Substitutions in a minibinder against a cyanobacterial phosphatase

The starting design was a 65-residue minibinder that laid its first and third helices against a helical patch and adjoining loop of a phosphatase from Cyanobacteriota.

Target sequence: MENIIKIDDRLSVQGQLTPEQVQQLADTEFKSVLNLRSANEDGFLETEQQLVETAGLTYLHTPLTPASLDVDRIEQIVRELDRLDKPTLIHCKSGMRAAFIALLYDADRQKMTVDRVLETGKQLGFDFAANPQFKQAIESYLS

Starting design: MTPRERFQEFVRWAQAEFRRAARTGDKSRLVREFPERMGRAALSERYQREGEELLAVMLARLARN

The predicted pose of the binder on its target:
């Protein structure tokens, strides 16, 4: 699995998986997949739930739109992520929303500051500081 | 019923049949009924491609058991 970015021992993130990549998860230690894409996004994989379950993993679908990153929705997603068996692969289209959720999940547990979250994201290849919607959402969620 | 809702109903049927075939070792109903059901439910080239990919994955998984 070539495009997975490991956040920690429990969470990894990626962009949209192909059906073949989903089946390759059966040969990994992942227990669950969390899909953040809205069903109306171009390239949404309509069969993904069935493919994930066919590979023997648990599937959860919690849409998060990049245009509306409100605190209540983030809190709901974080609570549902907490209930999934780990390791969890979180994905969206490009991986940025997935990294956003994974880092905020860790930030709750480690009491990370906004600056630490932005810095960690950048080290992983996600420049949240340069994206006002994600930066503002991080600030709001951690305030 | 929208085209998406029709396709989703078909994929749910396919998953239930996959689970039954995995439990029983008998994939004959899945294989026999899939093309007819997909023909009714997958009204676009995109949905047809996704359905074909799903069946291929399901059959590959059943063959490993």
């Amino acid at each position: 699995m070539e495009n997975i970015i490991k956040i920690d021992d429990r969470l990894s993130v990626q962009g949209q998986l192909t059906p073949e990549q989903v089946q390759q998860l059966a040969d990994t230690e992942f227990k669950s997949v969390l899909n953040l894409r809205s069903a109306n996004e171009d390239g949404f994989l309509e069969t993904e739930q069935q493919l994930v379950e066919t590979a023997g993993l648990t599937y959860l679908h919690t849409p998060l739109t990049p245009a509306s990153l409100d605190v209540d929705r983030i809190e709901q997603i974080v609570r549902e992520l907490d209930r999934l068996d780990k390791p969890t692969l979180i994905h969206c289209k490009s991986g940025m929303r997935a990294a956003f959720i994974a880092l905020l999940y860790d930030a709750d547990r480690q009491k990370m500051t906004v600056d630490r979250v932005l810095e960690t994201g950048k080290q992983l290849g996600f420049d949240f500081a340069a994206n006002p919607q994600f930066k503002q959402a991080i600030e709001s969620y951690l305030s | 019923m929208t085209p998406r809702e029709r396709f989703q109903e078909f994929v749910r049927w396919a998953q239930a049949e996959f689970r039954r075939a995995a439990r029983t070792g008998d994939k004959s109903r899945l294989v026999r009924e899939f093309p007819e059901r997909m023909g009714r439910a997958a009204l676009s080239e995109r949905y047809q491609r996704e359905g074909e990919e799903l069946l291929a994955v399901m059959l590959a998984r059943l063959a490993r058991n």

Binder residues R4, F7, Q8, R46, Y47 and E50 gathered around the target's loop residue E46. The binder's V11, Q15, F18, R19, L54, V57 and R61 lined the target helix bearing T47, Q50, L51, E53 and T54. All structures and effects on binding were judged from computed models, and none was measured. Each candidate was made from, and compared with, the best design so far, called the incumbent. All substitutions were in the binder.

(1) F18->Y + R46->K + Y47->K changed both contacting helices. F18 had rested on target T54 and Y47 on target E46, while R46 had formed a salt bridge with E46 and a hydrogen bond to the target's F44 backbone. The candidate ranked higher and became the incumbent. Y18 stayed on T54, and K47 made no steady contact. K46 lost the salt bridge but kept the backbone bond and lay against target G43. The contacts did not explain the gain, and no single substitution could be credited.

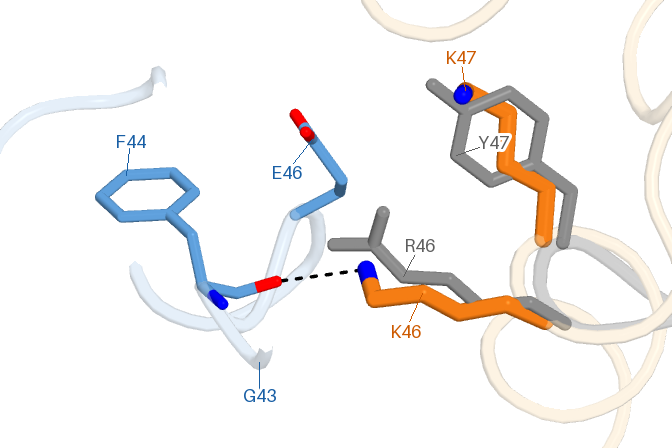
R46->K + Y47->K near target G43, F44 and E46, with old side chains in gray, new ones in orange and target residues in blue. Each close-up shows one of several predicted models, with close polar atoms joined by dashes; only those that persist from model to model count as bonds in the text.

(2) Q15->N shortened a helix 1 side chain that had lain against target Q50 and hydrogen-bonded to target T54. Computed binding went down sharply, and the incumbent was kept. The binder could not be placed with confidence. A side chain that was both shorter and still polar may have covered Q50 poorly.

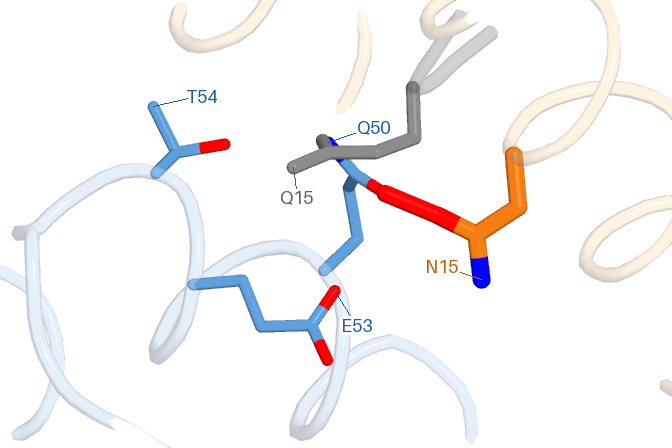
Q15->N beside target Q50, E53 and T54.

(3) M58->L + R61->N altered the end of helix 3. In the incumbent, M58 had grazed target T54, while R61 had leaned on T54 and hydrogen-bonded to the backbone and side chain of target Q23. The pair was predicted to diminish binding greatly and was dropped. L58 settled against T54, but N61 kept only the bond to the Q23 side chain. Binder E50 gained packing against target E46, and binder K46 left target G43. Asparagine was probably too short to span Q23 and T54, although its effect was not isolated.

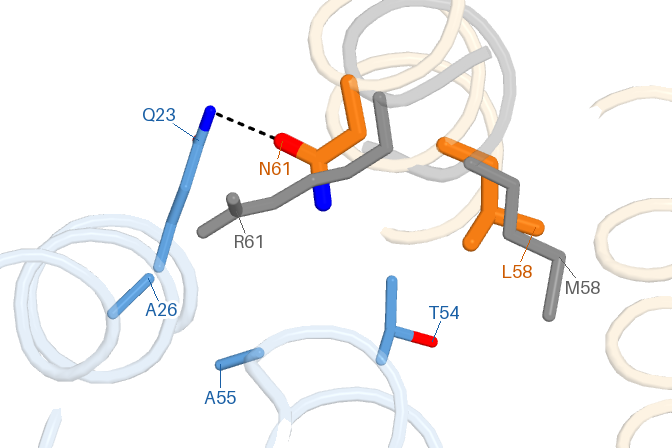
M58->L + R61->N with target Q23, A26, T54 and A55.

(4) M58->E put an acid in place of the methionine that had brushed target T54. The candidate ranked far lower and was discarded. No reliable binding arrangement emerged. So slight a contact hardly explained the drop, though a charge may have been costly to shield from water at the edge of the interface.

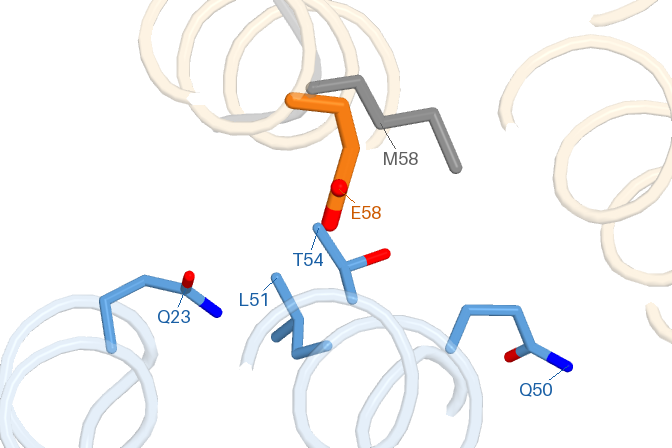
M58->E laid onto the incumbent's pose, near target Q23, Q50, L51 and T54.

(5) Q8->R replaced the helix 1 glutamine that had hydrogen-bonded to both the backbone and the side chain of target E46. It was expected to hurt binding badly and was not retained. The binder's position became uncertain. Although arginine complemented the charge of E46, it probably could not reproduce the bonding geometry of the smaller amide.

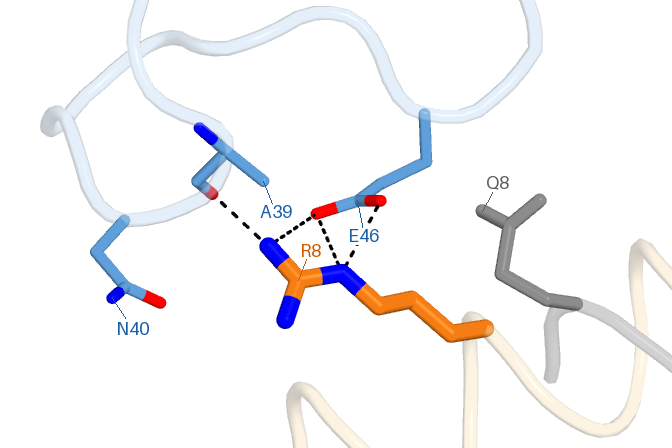
Q8->R near target A39, N40 and E46.

(6) R4->P, early in helix 1, removed an arginine that had touched target A39 and E46 and formed a salt bridge with the latter. Computed binding fell steeply, so R4 stayed. P4 had no lasting contact with the target, and binder Q8 lost its bond to the E46 side chain. The weakened polar network was a likely cause, and proline may also have disturbed the helix.

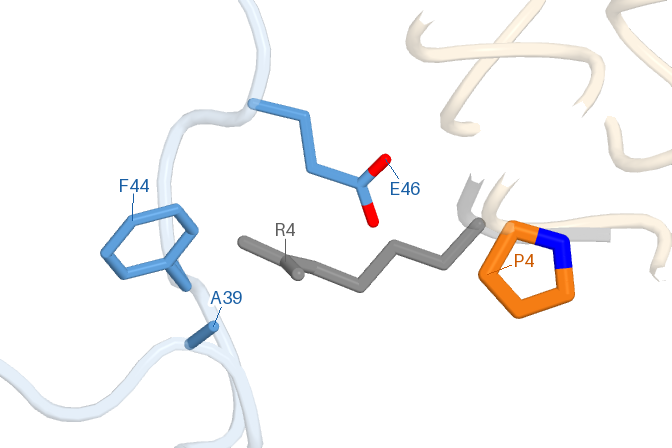
R4->P with target A39, F44 and E46.

(7) V11->L + Q15->L placed leucines on successive turns of helix 1. Both old residues had touched target Q50, and Q15 had also hydrogen-bonded to target T54. The pair was predicted to boost binding and was carried forward. L11 reached target E46, T47 and Q50, while L15 covered target Q50 and E53. Some packing lapsed elsewhere, between binder R4, F7 and K46 and target E46, T47 and G43, respectively. Broader nonpolar coverage apparently outweighed those losses and the missing hydrogen bond, though each leucine's share was unknown.

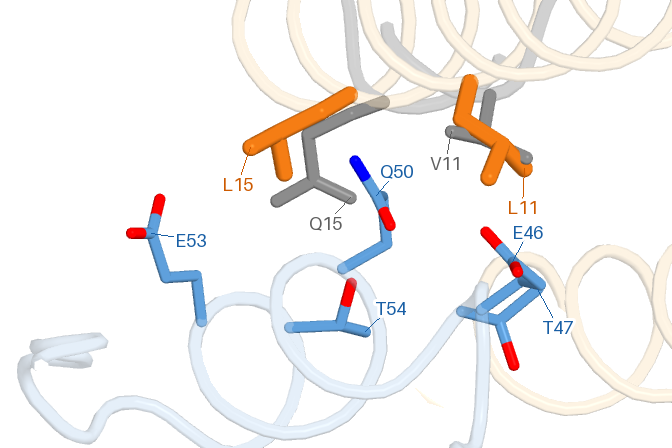
V11->L + Q15->L along target E46, T47, Q50, E53 and T54.

(8) K47->Y returned the starting residue to a helix 3 position where lysine had found no stable partner. Computed binding went up, making this the new incumbent. Y47 again lay against target E46. Binder F7 regained target T47, binder M58 closed onto target T54, and binder R61 bonded to the T54 backbone. The ring probably helped seat the binder, which suggested that candidate 1 had improved despite losing it.

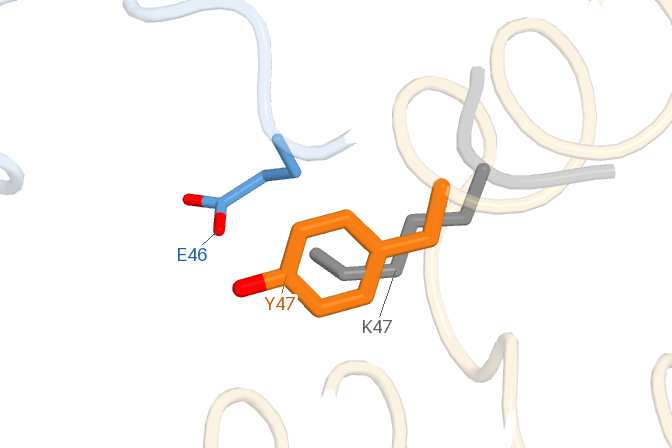
K47->Y beside target E46.

(9) E53->D + L54->N changed neighbors in helix 3. Binder E53 had only skimmed target P19, whereas L54 had nestled among target T47, Q50 and L51. The candidate ranked far below the incumbent and was set aside. It yielded no trustworthy placement. Putting a polar amide into the leucine's packing site was the likelier cause, but the substitutions were not tested separately.

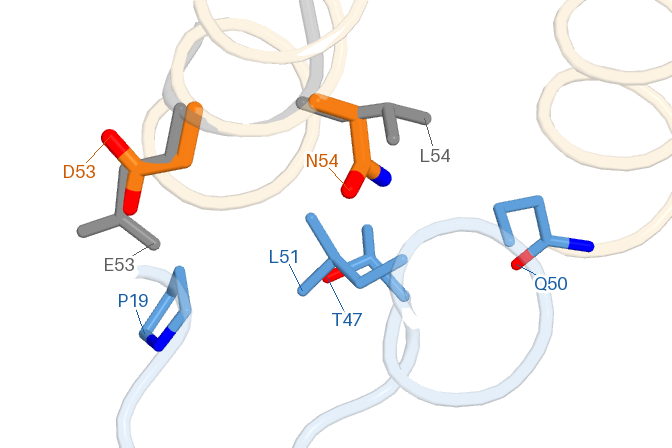
E53->D + L54->N laid onto the incumbent's pose, with target P19, T47, Q50 and L51.

(10) Y47->F + R61->Y removed the hydroxyl from the ring on target E46 and replaced an arginine that had rested on target T54 and A55. R61 had also hydrogen-bonded to target Q23 and the T54 backbone. A large loss of binding was predicted, and neither change was kept. The docking was too uncertain to assign contacts. A rigid tyrosine may have been unable to make the arginine's bonds, although the lost hydroxyl could also have mattered.

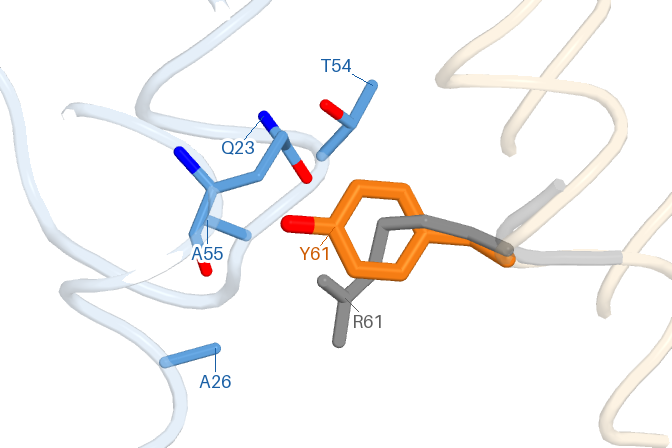
R61->Y superimposed on the incumbent's pose, near target Q23, A26, T54 and A55.

(11) Q8->M + R61->F made two polar positions hydrophobic. Q8 had hydrogen-bonded to target E46, and R61 to target Q23 and T54. Together the substitutions were expected to hurt binding severely, and the incumbent stood. No dependable complex was predicted. Neither new side chain could donate a hydrogen bond, which plausibly loosened both ends of the interface.

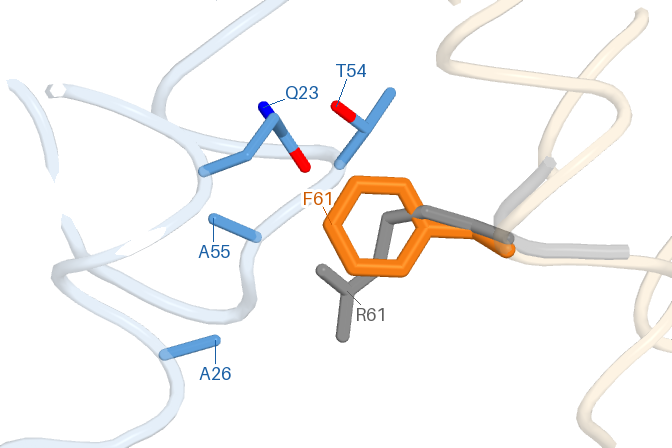
R61->F laid onto the incumbent's pose, with target Q23, A26, T54 and A55.

(12) Y18->D + L54->Y exchanged the ring on target T54 for a small acid and enlarged the residue among target T47, Q50 and L51. Computed binding dropped markedly, and the pair was rejected. D18 scarcely reached T54, while binder Y54 kept the leucine's partners. Binder M58 lost its packing on T54, and binder R61 lost its hydrogen bonds. The bulkier Y54 may have propped helix 3 away, compounding the thinner coverage of T54.

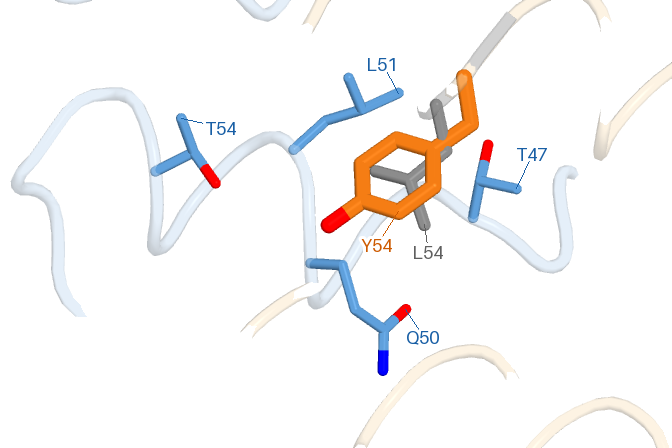
L54->Y among target T47, Q50, L51 and T54.

(13) R19->P + E50->F replaced two charged residues. R19 had formed a salt bridge with target E53, and E50 had touched target L45 while hydrogen-bonding to the target's E46 backbone. The candidate ranked much lower and went no further. Its position on the target was unresolved. Proline could have distorted helix 1, and phenylalanine could not supply the backbone bond, so either might have been responsible.

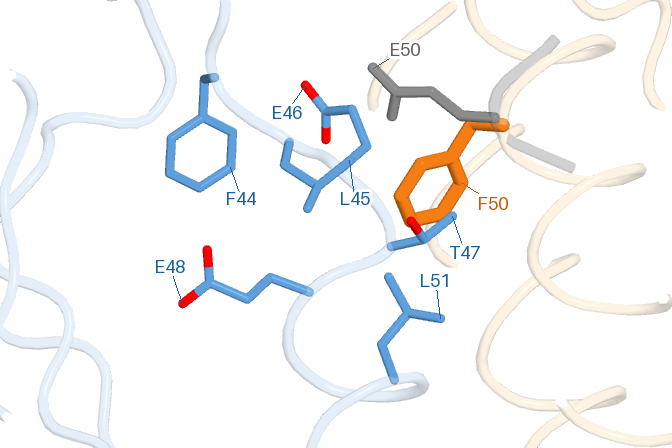
E50->F overlaid on the incumbent's pose, near target F44, L45, E46, T47, E48 and L51.

(14) F7->Y added a hydroxyl to the helix 1 ring that had lain over target E46 and T47. Computed binding was essentially unchanged, and the incumbent kept F7. Y7 touched E46 but not T47, and binder R61 lost its bond to the target's T54 backbone. Keeping an aromatic ring against E46 appeared to be enough.

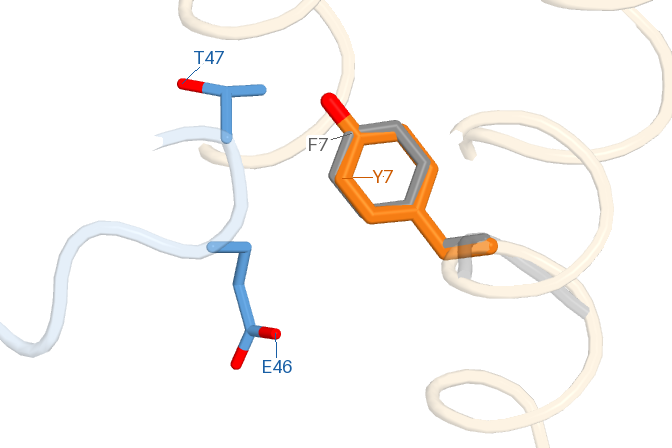
F7->Y beside target E46 and T47.

(15) L11->M + R61->K changed the leucine on target E46, T47 and Q50 and the arginine spanning target Q23, T54 and A55. The pair was predicted to diminish binding and was not adopted. M11 kept the same partners, but K61 retained only packing on T54. Binder Q8 lost its bonds to E46, and binder M58 came away from T54. Positive charge alone seemed not to replace arginine's branched hydrogen-bonding group, though M11 may also have unsettled nearby Q8.

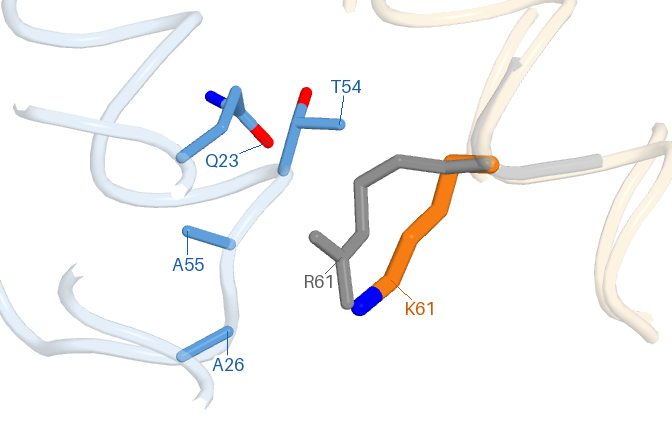
R61->K with target Q23, A26, T54 and A55.

(16) Q8->S + L15->Y + Y47->V shrank two residues and enlarged a third. Q8 had hydrogen-bonded to target E46, Y47 had rested against it, and L15 had covered target Q50 and E53. Computed binding went far down, leaving the incumbent in place. No convincing pose was found. Serine and valine were probably too short to enclose E46, but crowding by Y15 could not be excluded.

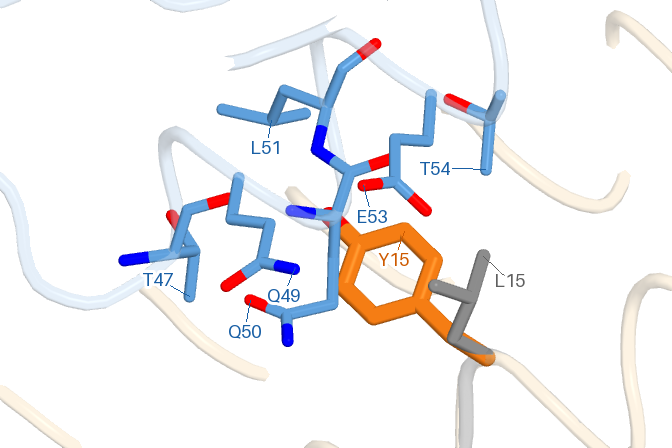
L15->Y laid onto the incumbent's pose, near target T47, Q49, Q50, L51, E53 and T54.

The best design was candidate 8, which ranked far higher than the start and had a confidently predicted interface. It carried V11->L + Q15->L + F18->Y + R46->K, with Y47 restored.

Final design: MTPRERFQEFLRWALAEYRRAARTGDKSRLVREFPERMGRAALSEKYQREGEELLAVMLARLARN

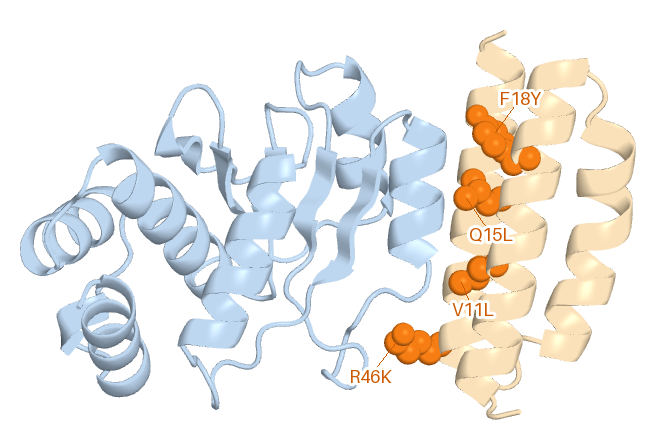
The final complex, with the target in pale blue, the binder in pale orange and side chains that differ from the start as orange spheres.

Overall, the predictions favored a binder that enclosed target E46, using a salt bridge from R4, hydrogen bonds from Q8, a tyrosine at position 47 and either phenylalanine or tyrosine at position 7. Binder K46 and E50 held the backbone of the same loop. Along the target helix, the preferred binder had leucines at positions 11, 15 and 54, an aromatic ring at 18, nonpolar V57 and M58, and R19 paired with target E53. Arginine at binder position 61 linked target Q23 to T54 and A55. Every candidate that replaced it ranked lower, although each carried another substitution.

The clearest things to avoid, each tested alone, were proline at binder position 4, arginine at 8, asparagine at 15, lysine at 47 and glutamate at 58. With less certainty, the combined substitutions also argued against a polar or bulky residue at 54, a small acid at 18, proline at 19 and phenylalanine at 50.